Substitutions in a minibinder against the ribosomal silencing factor RsfS

The surface that this binder covered on the ribosomal silencing factor RsfS spanned several strands and their neighbouring helices and loops. Aromatic and aliphatic side chains lay there alongside acidic and basic ones. The binder, a helical protein of 64 residues, faced this surface with its first and third helices.

Target sequence: MTVPQTTLDALTTAAAAAADKLGTHIVAFDVAERLGLTDAFLIASGASERQVNAIVDGVEEALLKDEQLKPLRREGRSDGHWVLLDYGHFVVHVQHREDREFYALDRLWKDTPAIDLGLPEESTRPDAAAQDDGASASHAS

Starting binder sequence: MLTEKERRKRIANEAIEELREYIKSDASKEEIKEVLEELIEMVEEHGDNPELVRFLRFLLRKLR

Co-folded model of the target and the binder:
Amino acid sequence: MTVPQTTLDALTTAAAAAADKLGTHIVAFDVAERLGLTDAFLIASGASERQVNAIVDGVEEALLKDEQLKPLRREGRSDGHWVLLDYGHFVVHVQHREDREFYALDRLWKDTPAIDLGLPEESTRPDAAAQDDGASASHAS
Amino acid sequence: MLTEKERRKRIANEAIEELREYIKSDASKEEIKEVLEELIEMVEEHGDNPELVRFLRFLLRKLR
């Protein structure tokens, strides 16, 4: 793994903030050897547009407070489905759970190393299919 | 026979899998830029995946 410790500290702060906002499927990929543009991608999911926005706000607040980092750019903030935060050395994706499942974007990074950020399994495991039981019960897993 | 939702997913899958193959193959930065431009055009033409277009444009911007 070639990600600098300062980037690891920032990723850990961002991931913890996403988990505090009840983000799910929180994973990070070491992409430094593949793209050469950034060192890592962090991805989190929210169950609703409001929760996606809360996760984004939480991540931005924690990184500013604890790491003195502001994003260089934001994309997709207004739609609440797929928000991208560019911090230069790493990028944060926050996706609505349905879009995470639909696009299955994690497959882009299938051959890259995952970064262990010390989160509990419930924050990092893939989401259960939300709509399979729409007739009676809505939870599965 | 594909519904509109299934056709939308097929287009998204095609774009993402093609991009993945270039990333996996350790393609050059210029090759990835070229494929991103092609994929953006293809996905935009079908019109049903604006979030994916935004992501592909984001990657292209970072590559510049």

All structures and binding effects described here were computed, and none was measured in an experiment. Each design was made from the best design so far and compared with it, and its substitutions were carried forward only if it took that place.

1. Binder Phe55 to Val, Arg61 to Trp and Leu63 to Trp together greatly decreased predicted affinity. Phe55, on the third helix, had rested among target Trp82, Leu84, His93, Leu105 and Leu108, while Arg61 had met target Arg73 and Leu63 had met target Leu37. The variant could not be placed reliably on the target, so its contacts were unknown. Valine may have been too small for the pocket, but either bulky tryptophan could also have interfered.

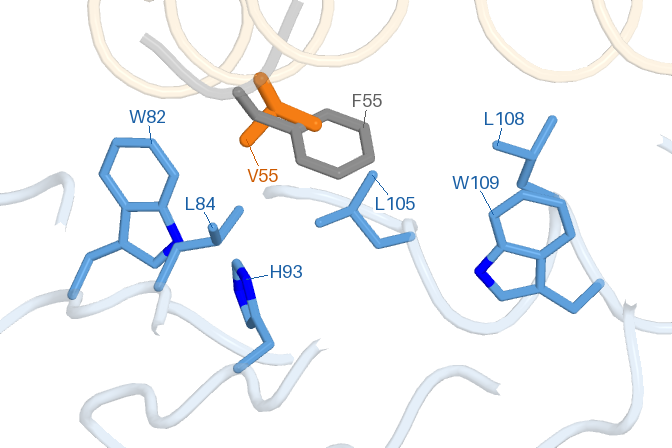
Binder Phe55 to Val beside target Trp82, His93 and Leu108, with the old side chain gray, the new one orange and target residues blue. Dashes in these pictures mark polar contacts in a single prediction; some don't hold up in repeat predictions, and the text doesn't count them.

2. Binder Phe55 to Tyr, made alone, left predicted affinity about the same. Tyrosine kept the ring's packing partners and added a hydrogen bond to target Trp109. The cost of taking its hydroxyl out of water may have offset that bond. The starting design was retained.

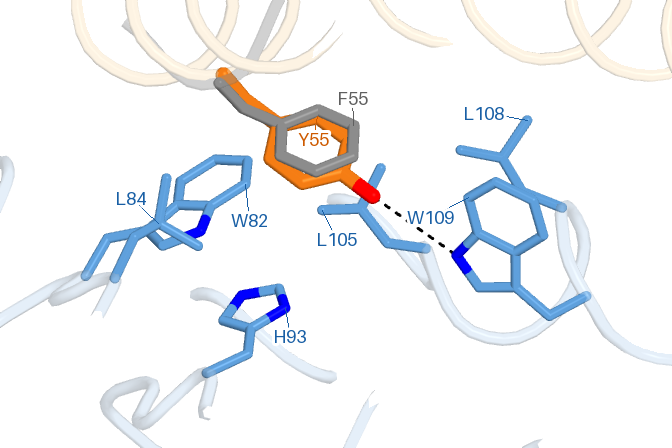
Binder Phe55 to Tyr among target Trp82, Leu84, His93 and Trp109.

3. With binder Asp26 to Glu, Asn49 to Asp and Leu63 to Met, all in loops, predicted binding was essentially unchanged. The longer Glu26 formed a salt bridge with target Arg34, Asp49 preserved a hydrogen bond to target Tyr103, and Met63 lay against target Leu37 as leucine had. Binder Arg8, however, lost its hydrogen bond to Tyr103. Gains and losses may have balanced, and nothing was carried forward.

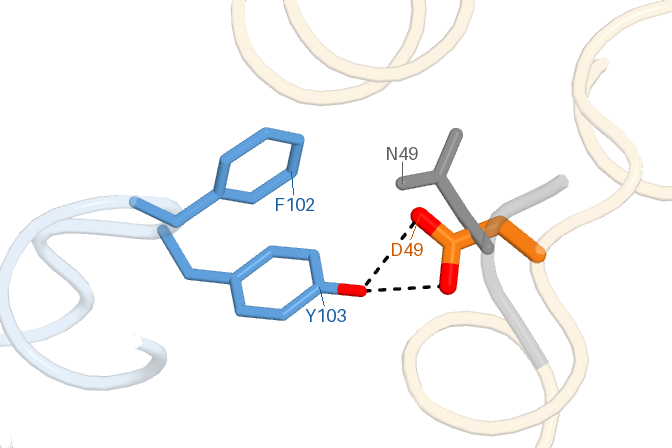
Binder Asn49 to Asp near target Phe102 and Tyr103.

4. The combination of binder Arg8 to Phe, Lys9 to Tyr and Arg61 to Asp was expected to hurt binding. On the first helix, Arg8 had touched target Phe102 and hydrogen-bonded to Tyr103, whereas Phe8 found no lasting partner. Tyr9 stayed against Phe102. Asp61 turned a like-charge pairing with target Arg73 into a salt bridge, which apparently did not make up for the other changes.

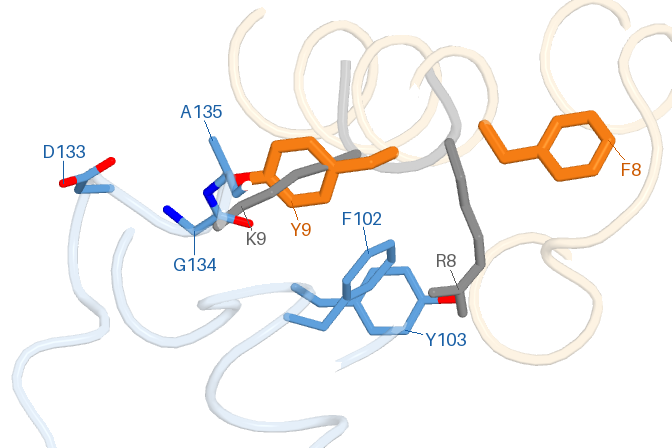
Binder Arg8 to Phe and Lys9 to Tyr, with target Phe102 and Tyr103.

5. Binder Glu51 to Arg increased predicted affinity. The glutamate, on the third helix, had touched target Trp82 but sat near the acidic Asp79 and Asp99. Arginine kept the Trp82 contact, reached target His81 and formed a salt bridge with Asp79, while binder Leu52 and Arg54 also gained contacts with Trp82. Exchanging repulsion for attraction was the likely reason for the gain. This became the best design so far, and Arg51 was carried forward.

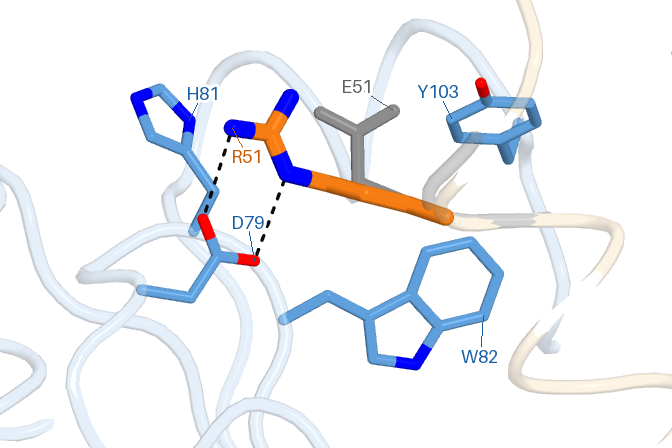
Binder Glu51 to Arg beside target Asp79, His81 and Trp82.

6. A design with binder Lys9 to Arg, Ile16 to Leu and Leu19 to Val, all on the first helix, was predicted to bind worse. Arg9 still met target Phe102, and Val19 still met Leu108. Leu16 kept most of isoleucine's partners but not target Arg107, which also lost its salt bridge to binder Glu17. The helix may have fitted less closely, though no single substitution could be blamed.

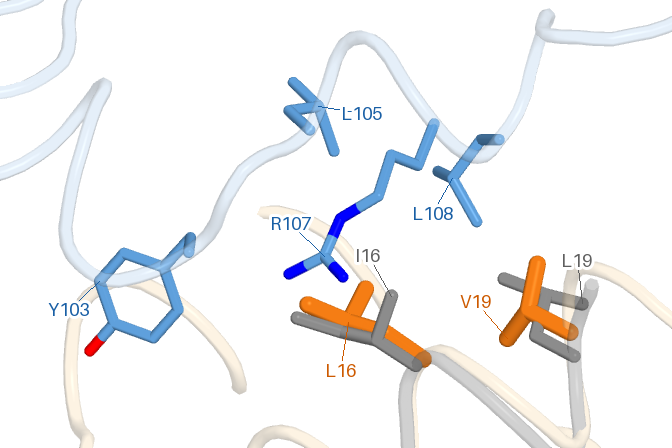
Binder Ile16 to Leu and Leu19 to Val, with target Tyr103, Arg107 and Leu108.

7. Predicted affinity decreased with binder Asn49 to Asp, Phe55 to Leu and Arg61 to Gln. Leu55 reached target Trp82 and Leu105 but gave up Leu84, His93 and Leu108. Asp49 remained bonded to target Tyr103, and Gln61 gained a hydrogen bond to target Arg73. Incomplete filling of the pocket once the ring was gone therefore seemed the likeliest cause.

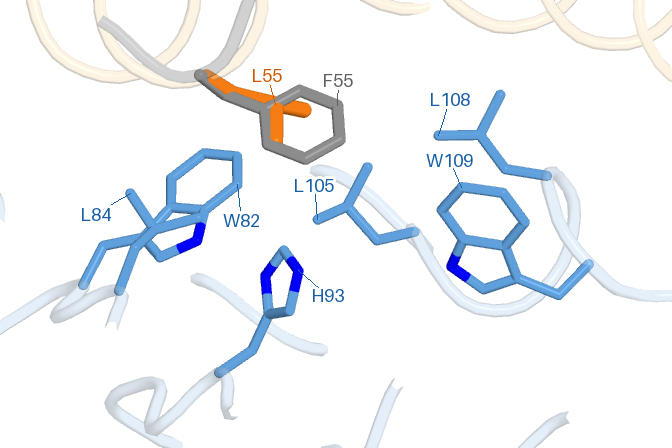
Binder Phe55 to Leu among target Trp82, Leu84, His93 and Leu105.

8. Binder Lys9 to Glu, Asp26 to Leu and Phe55 to Asn were together expected to hurt binding severely. Glu9 stayed on target Phe102, and Leu26, like the aspartate before it, only grazed target Arg34. Asn55 hydrogen-bonded to target Trp82 and touched Leu105 but lost the ring's other partners. A small polar amide was probably a poor match for this largely nonpolar pocket.

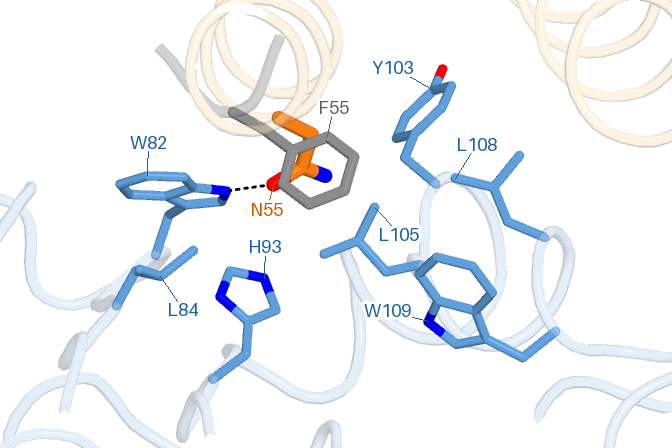
Binder Phe55 to Asn, with target Trp82, His93, Leu105 and Leu108.

9. On the binder's third helix, Arg54 to Lys, Phe58 to Trp and Lys62 to Ile decreased predicted affinity. Lys54 lost arginine's salt bridge to target Asp79 and its hydrogen bond to the Trp82 backbone, and Ile62 could not replace the salt bridge to target Asp86. Trp58 still covered target Leu84, Asp86 and Val91, and added Phe41. The lost charge pairs plausibly outweighed this packing and new hydrogen bonds from the binder's backbone to target Arg34.

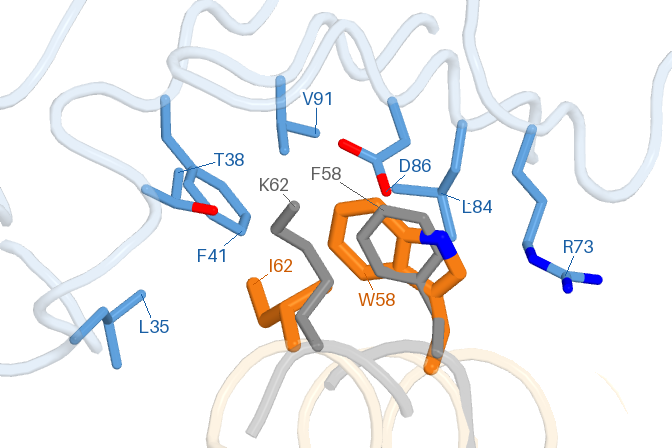
Binder Phe58 to Trp and Lys62 to Ile near target Phe41, Leu84, Asp86 and Val91.

10. With binder Ile16 to Val, Phe55 to Leu and Arg61 to Glu, the design was predicted to bind far worse. Val16 no longer reached target Tyr103 or Leu105, and Leu55 retained only target Leu84 and Leu105. Glu61 touched target Arg73 without forming a salt bridge. Shrinking two side chains that had shared the same hydrophobic patch probably left it poorly covered.

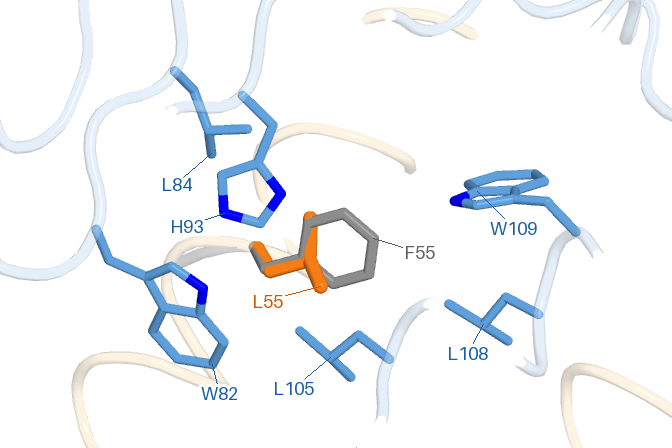
Binder Phe55 to Leu beside target Trp82, Leu84, Leu105 and Leu108.

11. Binder Glu17 to Asp, Arg51 to Asn and Phe58 to Gln were expected to hurt binding. Asp17 preserved the salt bridge to target Arg107. Asn51 kept only target Trp82, and target Asp79 lost its salt bridges to both binder positions 51 and 54. Gln58 hydrogen-bonded to target Asp86 but left Glu75 and Val91. Weaker charge pairing and reduced nonpolar contact could both have contributed.

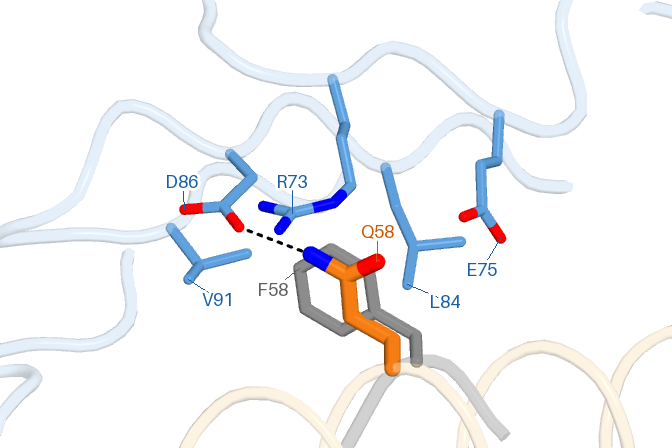
Binder Phe58 to Gln, with target Glu75, Leu84, Asp86 and Val91.

12. The single binder substitution Ala12 to Val decreased predicted affinity. Valine lay against target Tyr103 as alanine had, but binder Ile16 lost its contact with that ring, Glu17 its salt bridge to target Arg107, and Leu52 its contact with target Trp82. The branched side chain probably crowded a close approach between the first helix and the target.

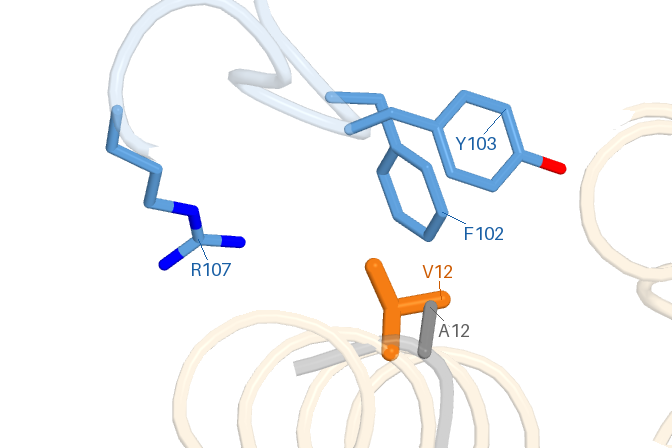
Binder Ala12 to Val near target Phe102, Tyr103 and Arg107.

13. A design carrying binder Arg20 to Glu, Phe55 to Tyr and Phe58 to Leu was predicted to bind better. Arg20 had paired with target Asp111 but lay close to the basic Arg107 and Lys110, whereas Glu20 formed a salt bridge with Arg107. Tyr55 hydrogen-bonded to target Trp109, which binder Leu59 now also touched, and Leu58 kept target Leu84 and Val91. Tyr55 alone had been neutral in design 2, suggesting that the gain needed at least one of the other substitutions. All three were carried forward in the new best design so far.

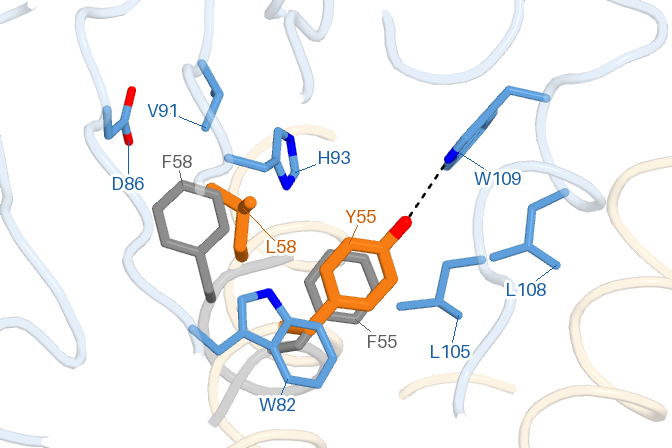
Binder Phe55 to Tyr and Phe58 to Leu, with target Trp82, Val91, His93 and Trp109.

14. After binder Asn49 to Leu, Tyr55 to Val and Arg64 to Asn, predicted affinity decreased. Leu49 touched target Tyr103 but could not hydrogen-bond to it. Val55 lost target His93 and Leu108 along with the bond to Trp109. The terminal Arg64 had held the backbone of target Leu35 and lain against Leu37, while Asn64 made no persistent contact. Each substitution removed a hydrogen bond, so the cost may have been shared.

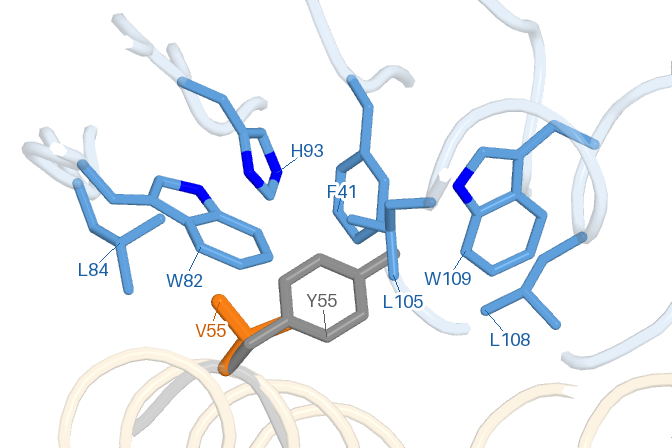
Binder Tyr55 to Val among target Trp82, His93, Leu108 and Trp109.

15. Binder Glu20 to Arg, Asn49 to Ala and Leu56 to Phe were expected to hurt binding greatly. Arg20 traded the salt bridge with target Arg107 for a bond to its backbone and returned a positive charge to the vicinity of Lys110. Ala49 lost the hydrogen bond to target Tyr103, and binder Lys62 lost contacts with target Leu35, Leu37 and Thr38. Neither residue at position 56 steadily touched the target, so any effect there was presumably indirect.

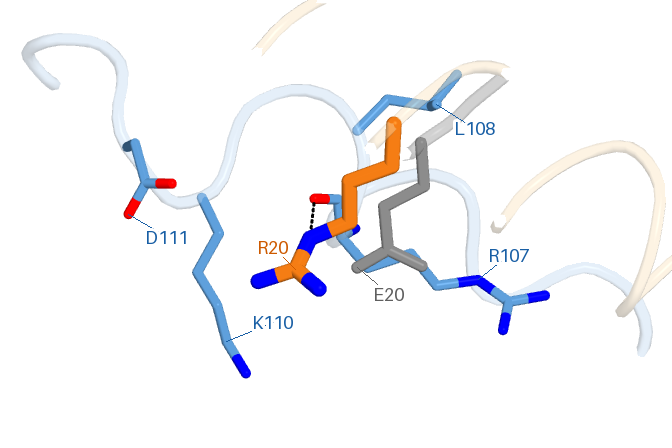
Binder Glu20 to Arg beside target Arg107, Leu108, Lys110 and Asp111.

16. With binder Lys24 to Tyr, Lys62 to Asp and Leu63 to Gln, predicted affinity decreased sharply. Lys62 had formed a salt bridge with target Asp86 and hydrogen bonds with Leu37, Thr38 and Gly88, and Leu63 had rested on target Leu35. Neither replacement stayed in contact, and Asp62 may have been repelled by Asp86. New hydrogen bonds from Tyr24 to the backbone of target Leu108, Lys110 and Asp111 apparently could not compensate.

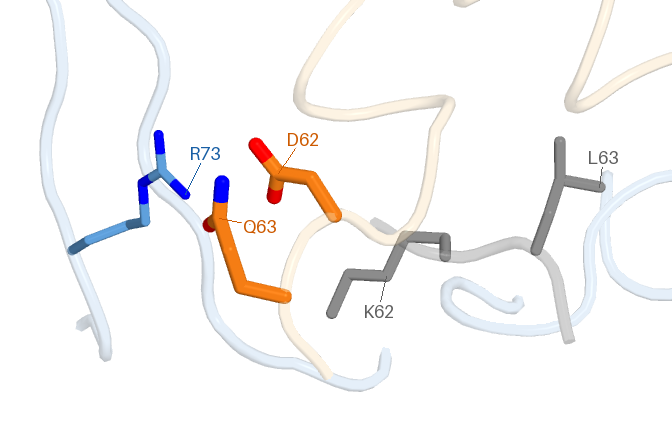
Binder Lys62 to Asp and Leu63 to Gln, with target Arg73 and the old binder superimposed on the new pose.

17. Binder Lys9 to Arg, Ile16 to Leu and Lys24 to Ser were expected to help binding, and all three were kept. Arg9 retained target Phe102, and Leu16 retained Tyr103 and Leu105. Ser24 hydrogen-bonded to target Asp111, which lysine had only brushed, while binder Glu20 moved its salt bridge from target Arg107 to Lys110. Arg9 and Leu16 had also appeared in design 6, which hinted that Ser24 helped here or Val19 hurt there, but the differing backgrounds left this unresolved.

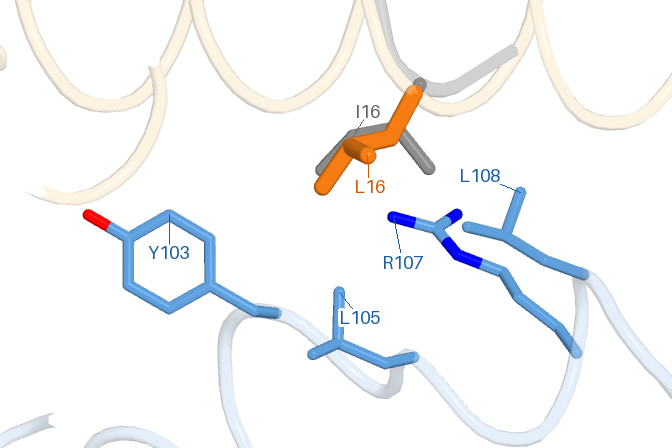
Binder Ile16 to Leu, with target Tyr103, Leu105, Arg107 and Leu108.

Design 17 was the best overall, with a confidently modelled interface, and was predicted to bind far better than the starting binder. It carried Lys9 to Arg, Ile16 to Leu, Arg20 to Glu, Lys24 to Ser, Glu51 to Arg, Phe55 to Tyr and Phe58 to Leu.

Final binder sequence: MLTEKERRRRIANEALEELEEYISSDASKEEIKEVLEELIEMVEEHGDNPRLVRYLRLLLRKLR

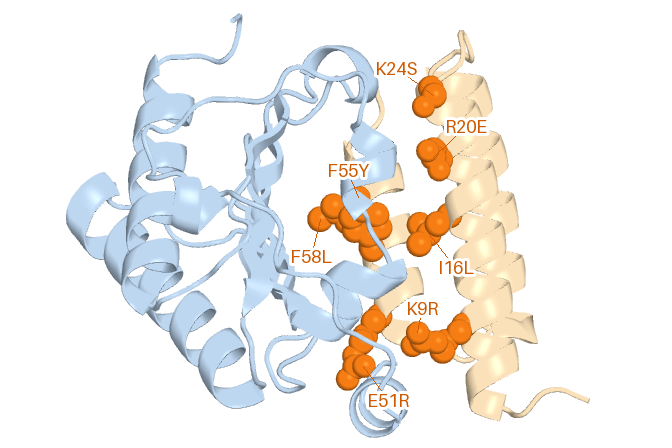
The whole final complex, with the target pale blue, the binder pale orange and the side chains that differ from the start shown as orange spheres.

Against this surface, the predictions favored an aromatic ring at binder position 55, either phenylalanine or tyrosine, in the pocket of target Trp82, Leu84, His93, Leu105 and Leu108. Nonpolar binder side chains at 16, 19, 58 and 59 extended that packing, and a small alanine suited position 12 against target Tyr103. Around this core they favored complementary charges: arginine at binder position 51 for target Asp79, the only gain isolated by a single substitution, glutamate at 20 for target Arg107 and Lys110, and lysine at 62 for target Asp86. The preferred design also had hydrogen-bonding side chains at 49 and 24, facing target Tyr103 and Asp111.

The predictions argued against added bulk at binder position 12 and an acid at 51. With less certainty, because these substitutions came in groups, they also disfavored nonaromatic residues at 55, shortening 16 or 19 to valine, nonpolar residues at 49, and loss of the lysine at 62.